# A minibinder against a TfoX/Sxy family protein

The starting design was a 63-residue helical minibinder, modelled with its second helix lying across the strands and methionine-rich loops of a TfoX/Sxy family protein from a Myxococcales bacterium.

Target: MAYDEKLAARIRKLLSASQLLGAQQVEEKRVMGKLAFMVNGSMCCSVSEDSLLIRVHPEEREALLSQPHVSAMQMGKRTMRGFVRIAPPAYRSVAALRQWLERGINAGAK

Starting design: EPSFEEQLDEYEAEPVEDMIMAMMWFAEKYGAESRKAREALRIFRRYARRGDKERFFRELERL

Predicted starting complex, target first:
């Protein structure tokens, strides 16, 4: 099936409940079996079946990739430098998930 | 004629990376040389420089 619905629910709850994240306009878009969260007009994250894609500032990318359970977003020969893919251990706790979402929202801010 | 990915590379420096991500997912599912991929590219080119993500995602979903 397409995306982790339990994770989507966790993200939805955090984004809808917290003005600390700056998430004034949240829209969900289903794209090719993924669920993208558009925050203030930018994709802050996308939920797949077994991982979470998070938008990052390119300047942070290398440091984040050095962490366990964080990997490059590779699609064929293209690397999406504005995103990283994180595996479930990286967002298991509420606090960890919230920090990742904040990072994605901040990286998408103008 | 440039390839699917080459046409996306034209916009790499634009603030449309999320649209490009969706295009890559589309190509992964249907194939970069498919008829649907060519239609998706027309939609992308229509909205990419204007940044109209809402209409882009809405039209892409209908393919």
């Amino acid at each position: 099936m397409a995306y982790d619905e339990k994770l989507a629910a966790r993200i939805r709850k955090l984004l809808s409940a917290s003005q600390l994240l700056g998430a004034q306009q949240v829209e969900e878009k289903r794209v090719m079996g993924k669920l993208a969260f558009m925050v203030n007009g930018s994709m802050c994250c996308s939920v797949s079946e077994d991982s979470l894609l998070i938008r990052v500032h390119p300047e942070e990318r290398e440091a984040l990739l050095s962490q366990p359970h964080v990997s490059a977003m590779q699609m064929g020969k293209r690397t999406m430098r504005g995103f990283v893919r994180i595996a479930p251990p990286a967002y298991r706790s509420v606090a960890a998930l919230r920090q990742w979402l904040e990072r994605g929202i901040n990286a998408g801010a103008k | 004629e440039p390839s699917f990915e080459e046409q996306l590379d034209e916009y790499e420096a634009e603030p449309v990376e999320d649209m490009i991500m969706a295009m890559m997912w589309f190509a992964e599912k249907y194939g970069a040389e498919s008829r649907k991929a060519r239609e998706a590219l027309r939609i992308f080119r229509r909205y990419a420089r204007r940044g109209d993500k809402e209409r882009f995602f809405r039209e892409l979903e209908r393919l």

On binder helix 2, Met21 and Trp25 nestled among hydrophobic target side chains, while Asp18 formed a salt bridge with target Arg55. Helix 1 reached the loop bearing target Arg78, and helix 4 rested against target Val31 and Met38. The structures and binding effects described here, however plausible, were computed and never measured.

Swaps always refer to the binder. Each design was built on the best one so far, called the template, and compared with it.

## The charged rim

D9S+E54T removed salt bridges from binder Asp9 to target Arg78 and from binder Glu54 to target Lys29. The predicted effect was neutral, and the template was kept. Ser9 only grazed the arginine and Thr54 had no lasting contact. Relief of the repulsion between Glu54 and target Glu27 may have offset the losses.

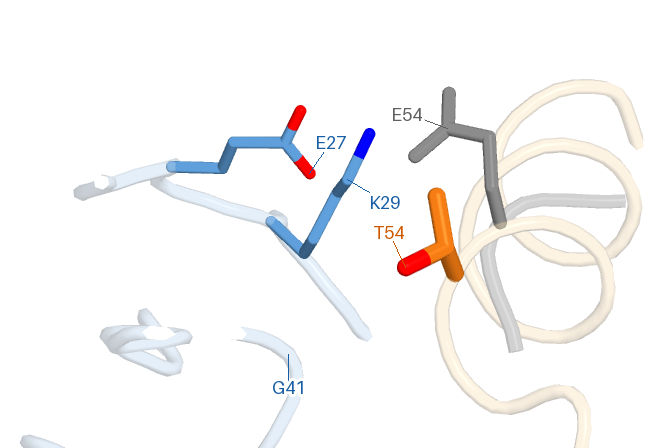
E54T near target Glu27, Lys29 and Gly41, with the old side chain gray, the new one orange and target residues blue. The close-ups each come from a single predicted structure, whose polar contacts are dashed; only those that persist from model to model count as bonds in the text.

E5D+E28D shortened two binder glutamates: Glu5, which had a backbone hydrogen bond with target Arg78, and Glu28, which brushed target Met75. The design performed about like the template in silico and was set aside. Asp5 added a salt bridge to Arg78, but binder Glu54 lost its own and binder Trp25 left target Leu53, perhaps cancelling the gain.

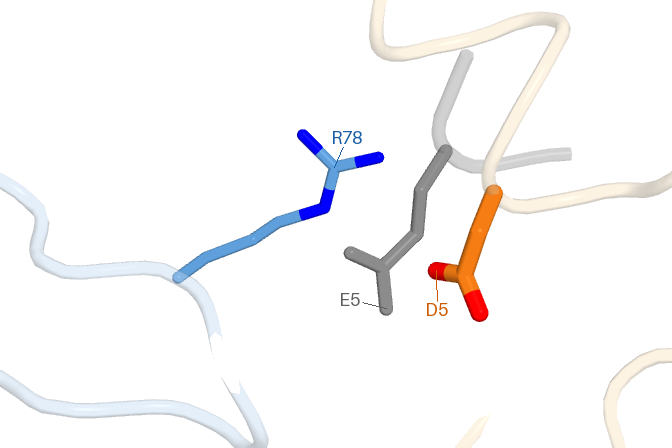
E5D beside target Arg78.

## Helix 2 and its neighbours

E17F+I20Y+M21F introduced aromatic rings. Binder Glu17 had hydrogen-bonded to the backbone of target Gly82, Ile20 had leaned on target Arg78 and Met80, and Met21 had met target Leu53, Met73, Met80 and Phe83. The design underperformed in silico. It could not be placed reliably on the target, possibly because the rings crowded a filled surface while removing a hydrogen bond.

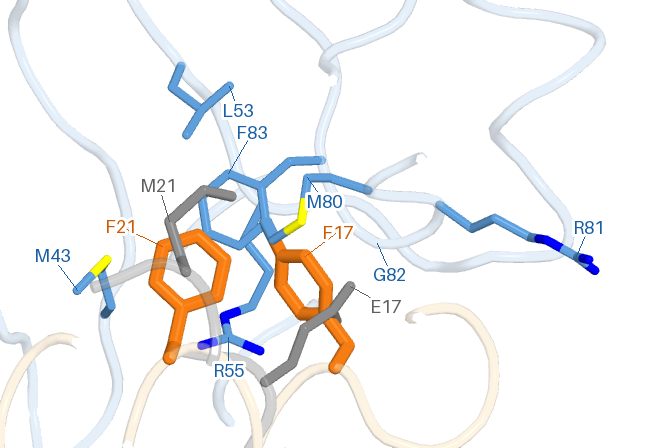
M21F and E17F near target Met43, Leu53, Arg55, Met80 and Phe83.

E17D+M24I+K29R altered binder Glu17 again, along with Met24, which lay on target Met75 and Arg78, and Lys29, which lay on target Met32. The predicted effect was negative, with no dependable binding geometry. Aspartate keeps the charge but may be too short to reach the target backbone, although the other swaps could equally have been responsible.

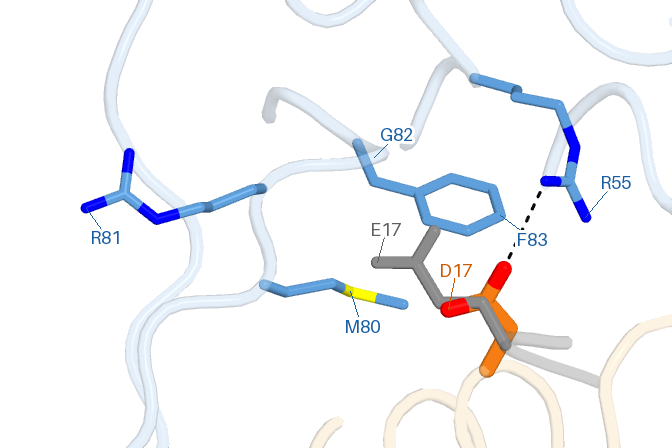
E17D near target Arg55, Met80, Gly82 and Phe83.

In A22D+E28K, binder Ala22 had skimmed target Val31, and Glu28 had skimmed target Met75. This design underperformed in silico and yielded no trustworthy complex. Burying a carboxylate beside valine is generally costly, and the new lysine might also have been repelled by target Lys34.

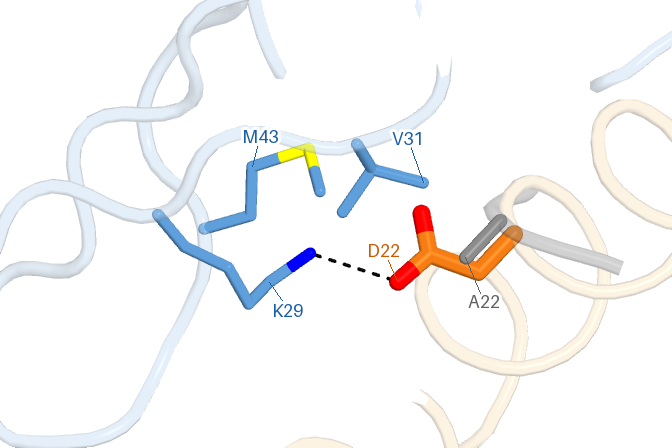
A22D near target Lys29, Val31 and Met43.

## Helix 4 and the far end of helix 2

K53A+E54R removed the hydrogen bond from binder Lys53 to the backbone of target Gly41 and reversed the charge of binder Glu54, the partner of target Lys29. The predicted effect was negative, and the binder's position became uncertain. Other swaps at position 54 gave up that salt bridge without harm, so a positive charge facing the lysine is a likelier problem than the lost bridge.

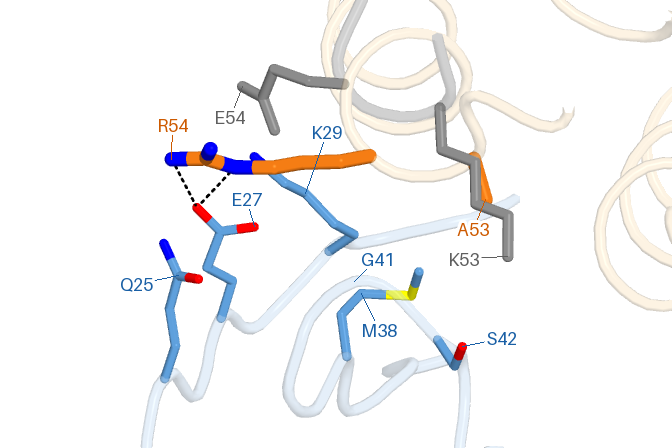
E54R and K53A near target Glu27, Lys29, Gly41 and Ser42.

A13G+K29H changed binder Ala13, a loop residue with no regular target contact, and binder Lys29, which rested on target Met32. The design outperformed the template in silico and replaced it. His29 stayed on Met32, and Gly13 remained free of the target. Binder Ala22 settled onto target Val31, while binder Trp25 drew away from target Met32 and Leu53. A compact, mostly neutral ring may suit methionine better than a charged chain, or glycine may have eased the loop.

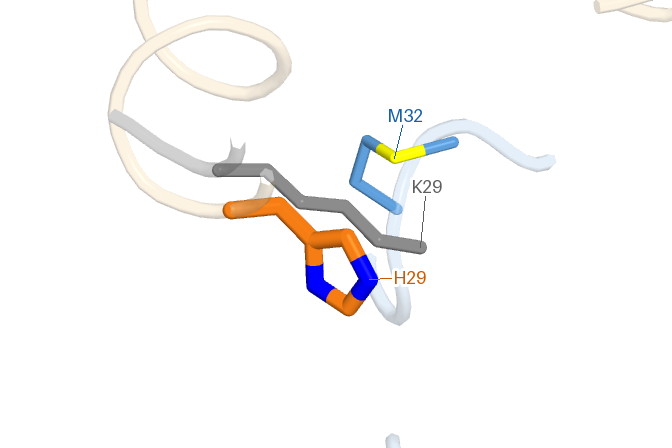
K29H beside target Met32.

E28Q+K53I neutralised binder Glu28, in glancing contact with target Lys34 and Met75, and binder Lys53, hydrogen-bonded to target Gly41. The predicted effect was negligible, so neither swap was retained. Both new side chains only brushed the target. Binder Glu17 traded a salt bridge with target Arg55 for contacts with target Met80 and Arg81, suggesting that small rearrangements balanced out.

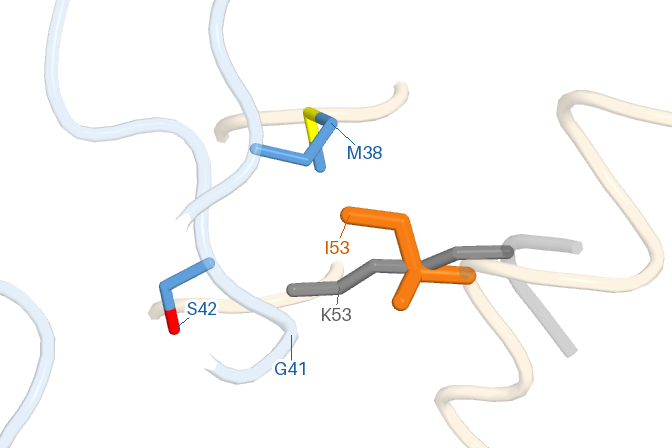
K53I near target Met38, Gly41 and Ser42.

## The hydrophobic centre and its borders

L8E+M21I+F57Y replaced binder Leu8, which grazed target Arg78; Met21, enclosed by target Met43, Leu53, Met73, Met80 and Phe83; and Phe57, which lay on target Lys29 and Val31. The design underperformed badly in silico, leaving no credible complex. A new charge and a new hydroxyl may have been unwelcome near hydrophobic surfaces, but isoleucine's contribution could not be separated from theirs.

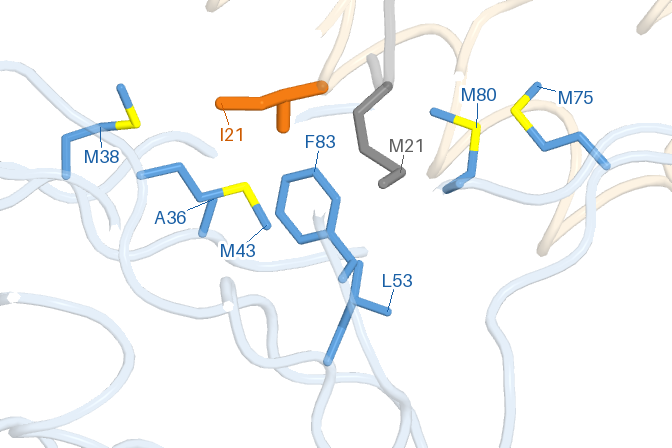
M21I among target Met43, Leu53, Met75, Met80 and Phe83.

E5R+L8S+E28M changed peripheral binder residues: Glu5 skirted the target loop from Met75 to Arg78, Leu8 grazed that arginine, and Glu28 lay near target Lys34 and Met75. The predicted effect was strongly negative, with no settled placement. Such light contacts hardly explain the loss, though removing acids and adding arginine near a basic loop could have contributed.

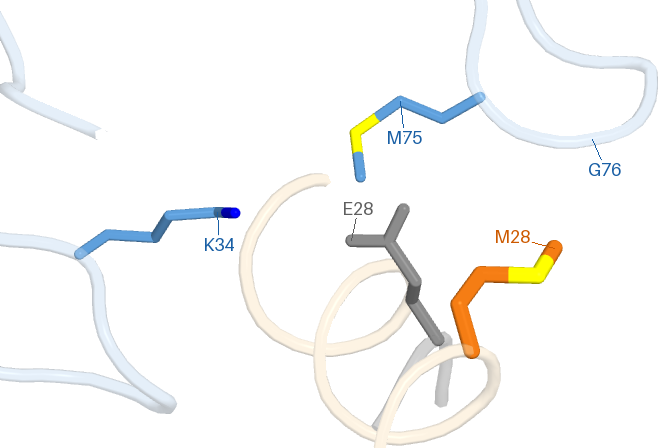
E28M laid onto the earlier design's pose, near target Lys34, Met75 and Gly76.

E1G+M21V changed the binder's first residue, which had no persistent target contact, and shortened Met21 within its hydrophobic pocket. The design outperformed the template in silico, and both swaps were carried forward. Val21 kept target Met43, Met73 and Phe83 but released Leu53 and Met80, while binder Ala22 and Trp25 also shed contacts. The contacts therefore do not explain the gain. Valine may sacrifice less flexibility on binding, but E1G was not ruled out.

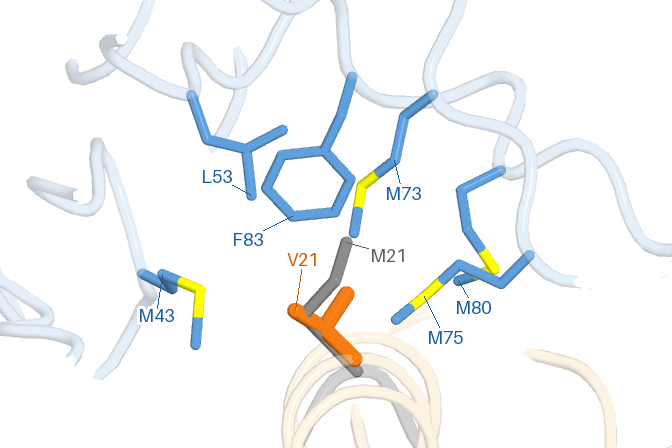
M21V among target Met43, Leu53, Met73, Met80 and Phe83.

I20L+E28D reshaped binder Ile20, seated on target Arg78 and Met80, and shortened binder Glu28 beside target Lys34 and Met75. The predicted effect was sharply negative, and no reliable arrangement emerged. Because E28D had been tolerated before, suspicion fell on leucine's different branching, although that earlier test used another template and partner swap.

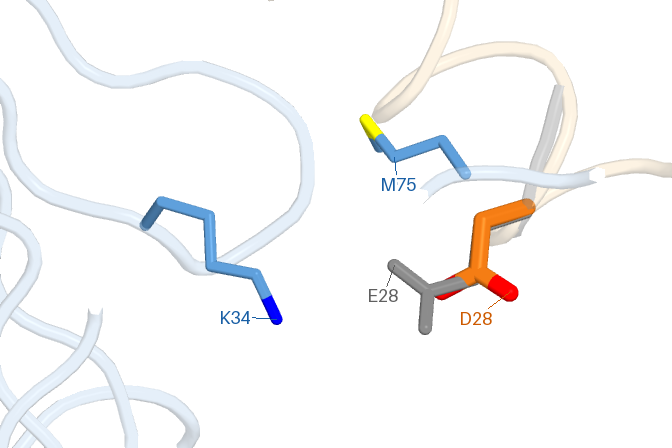
E28D laid onto the earlier design's pose, near target Lys34 and Met75.

V21A+F26R+E28R trimmed binder Val21 away from target Met43, Met73 and Phe83, and put arginines in place of Phe26, on target Met32, and Glu28, near target Lys34. The design underperformed by a wide margin in silico and had no convincing placement. Alanine probably underfilled the pocket, while the arginines brought positive charge to a hydrophobic, lysine-bordered patch.

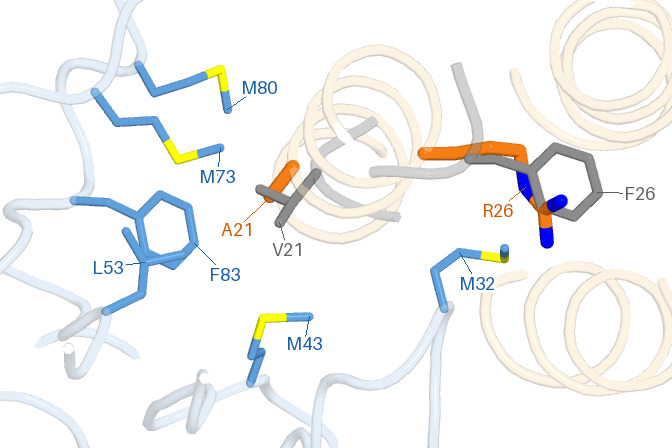
V21A and F26R near target Met32, Met43, Met73 and Phe83.

M24I+H29Q replaced binder Met24, on target Met75, and binder His29, on target Met32. Here the predicted effect was large and negative, and the complex was too uncertain to interpret. Both designs containing M24I lost ground, hinting that a branched side chain fits poorly there, but both also changed position 29.

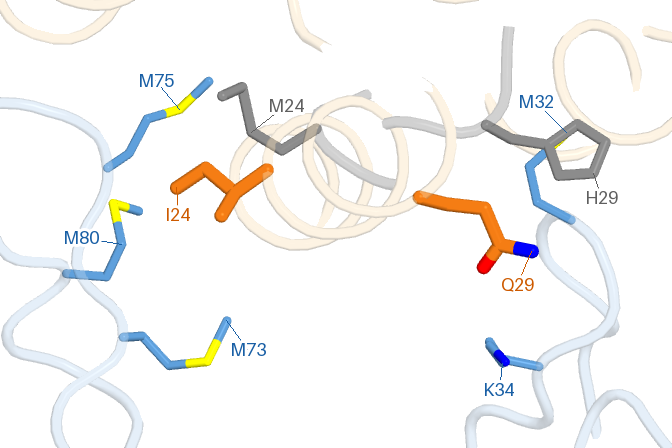
M24I and H29Q near target Met32, Lys34, Met73 and Met75.

## The flanking helices and the start of helix 2

D9H+E12L+F57W changed binder Asp9, salt-bridged to target Arg78; Glu12, which had no stable contact; and Phe57, on target Lys29 and Val31. The design outperformed the template in silico and took its place. His9 lay against Arg78 and hydrogen-bonded to it, Leu12 covered target Met75, Arg78 and Met80, and Trp57 extended to target Met38 and Met43. Binder Glu5 and Leu8 also closed onto Met75. Broader hydrophobic burial on both flanks probably outweighed the lost salt bridges of binder Asp9 and Glu17, though no swap was tested alone.

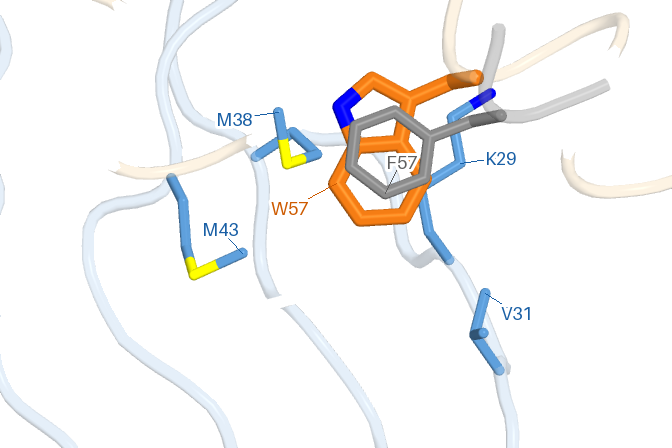
F57W against target Lys29, Val31, Met38 and Met43.

E5L+E17V+E28I made acidic binder positions hydrophobic. Glu5 had rested on target Met75, Glu17 had hydrogen-bonded to the backbone of target Arg81 and Gly82, and Glu28 now had a salt bridge to target Lys34. The design underperformed severely in silico, without a dependable complex. Valine and isoleucine side chains cannot make those polar interactions, which may account for the loss.

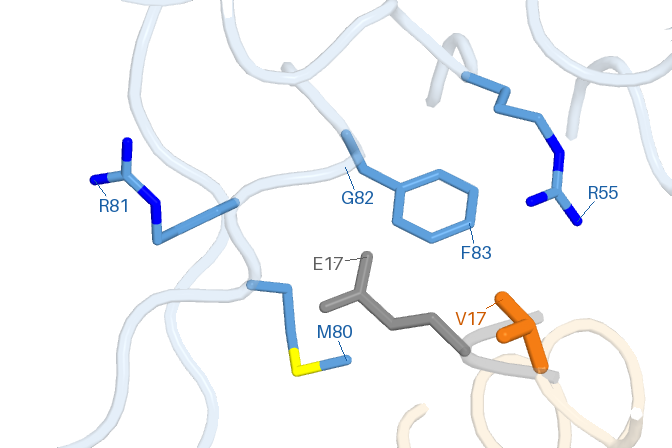
E17V near target Arg55, Met80, Arg81, Gly82 and Phe83.

E17P+K53Y+W57Q again replaced binder Glu17, together with Lys53, now hydrogen-bonded to target Ser42, and Trp57, spread over target Lys29, Val31, Met38 and Met43. The predicted effect was heavily negative, and the binder's position was unresolved. Proline offers no side-chain hydrogen bonds and glutamine covers far less hydrophobic surface than tryptophan, so both sites may have suffered.

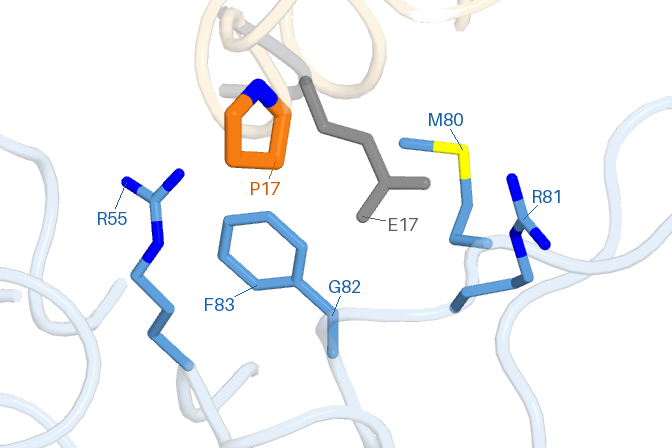
E17P laid onto the earlier design's pose, near target Arg55, Met80, Gly82 and Phe83.

E5L+E54M+E61M replaced binder Glu5, on target Met75; Glu54, by now without steady contact; and Glu61, salt-bridged to target Lys29. The design outperformed the template in silico and was adopted. Leu5 stayed on Met75, Met61 reached target Val31, and Met54 made no lasting contact. Hydrophobic side chains probably matched these surfaces better than carboxylates. The appearance of E5L here also suggested that its earlier companions, E17V and E28I, had caused that design's loss.

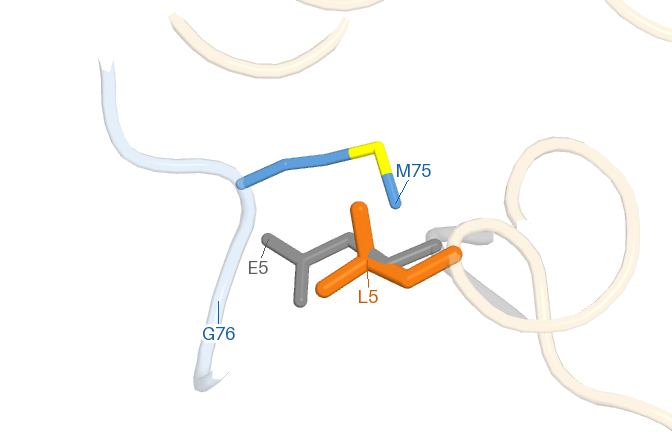
E5L beside target Met75 and Gly76.

## What the target wants from a binder

The best design overall carried E1G+E5L+D9H+E12L+A13G+M21V+K29H+E54M+F57W+E61M. It far outperformed the starting design in silico, and its interface was predicted with confidence.

Final design: GPSFLEQLHEYLGEPVEDMIVAMMWFAEHYGAESRKAREALRIFRRYARRGDKMRFWRELMRL

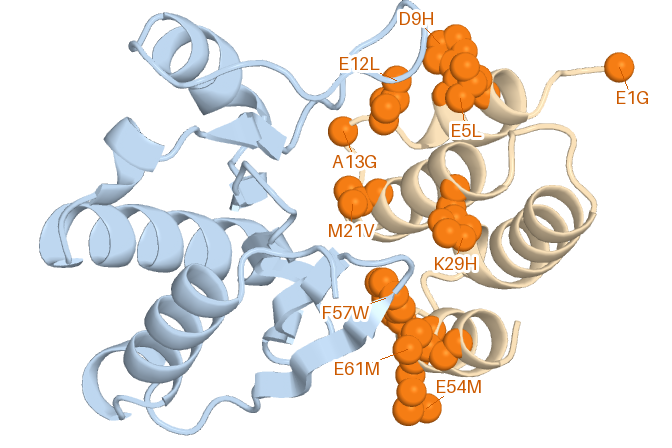
The final complex, with the target pale blue, the binder pale orange and side chains that differ from the start as orange spheres.

The predictions favor a hydrophobic centre on binder helix 2: a modest Val21 against target Met43, Leu53, Met73 and Phe83, with Ile20 and Met24 on the neighbouring methionines. Binder Trp25 spans the patch around target Val31 and Ala36, and the rings of Phe26, His29 and Tyr30 gather around target Met32.

They also favor hydrophobic flanks. Leucines at binder positions 5, 8 and 12 cover target Met75, with His9 against target Arg78. Opposite them, binder Trp57 covers target Met38 and Met43, and Met61 meets target Val31.

Acids appear most useful at binder Glu17, which holds the backbone of target Arg81 and Gly82, and Asp18, paired with target Arg55, although Asp18 was never varied. Binder Glu28 pairs with target Lys34, while the rim salt bridges from positions 9, 54 and 61 seemed expendable.

The predictions argue against replacing Glu17, placing positive charge near the target's lysines and arginines, adding charge to hydrophobic contacts, and crowding or emptying the pocket at position 21. Every design combined several swaps, so each single-position preference remains an inference.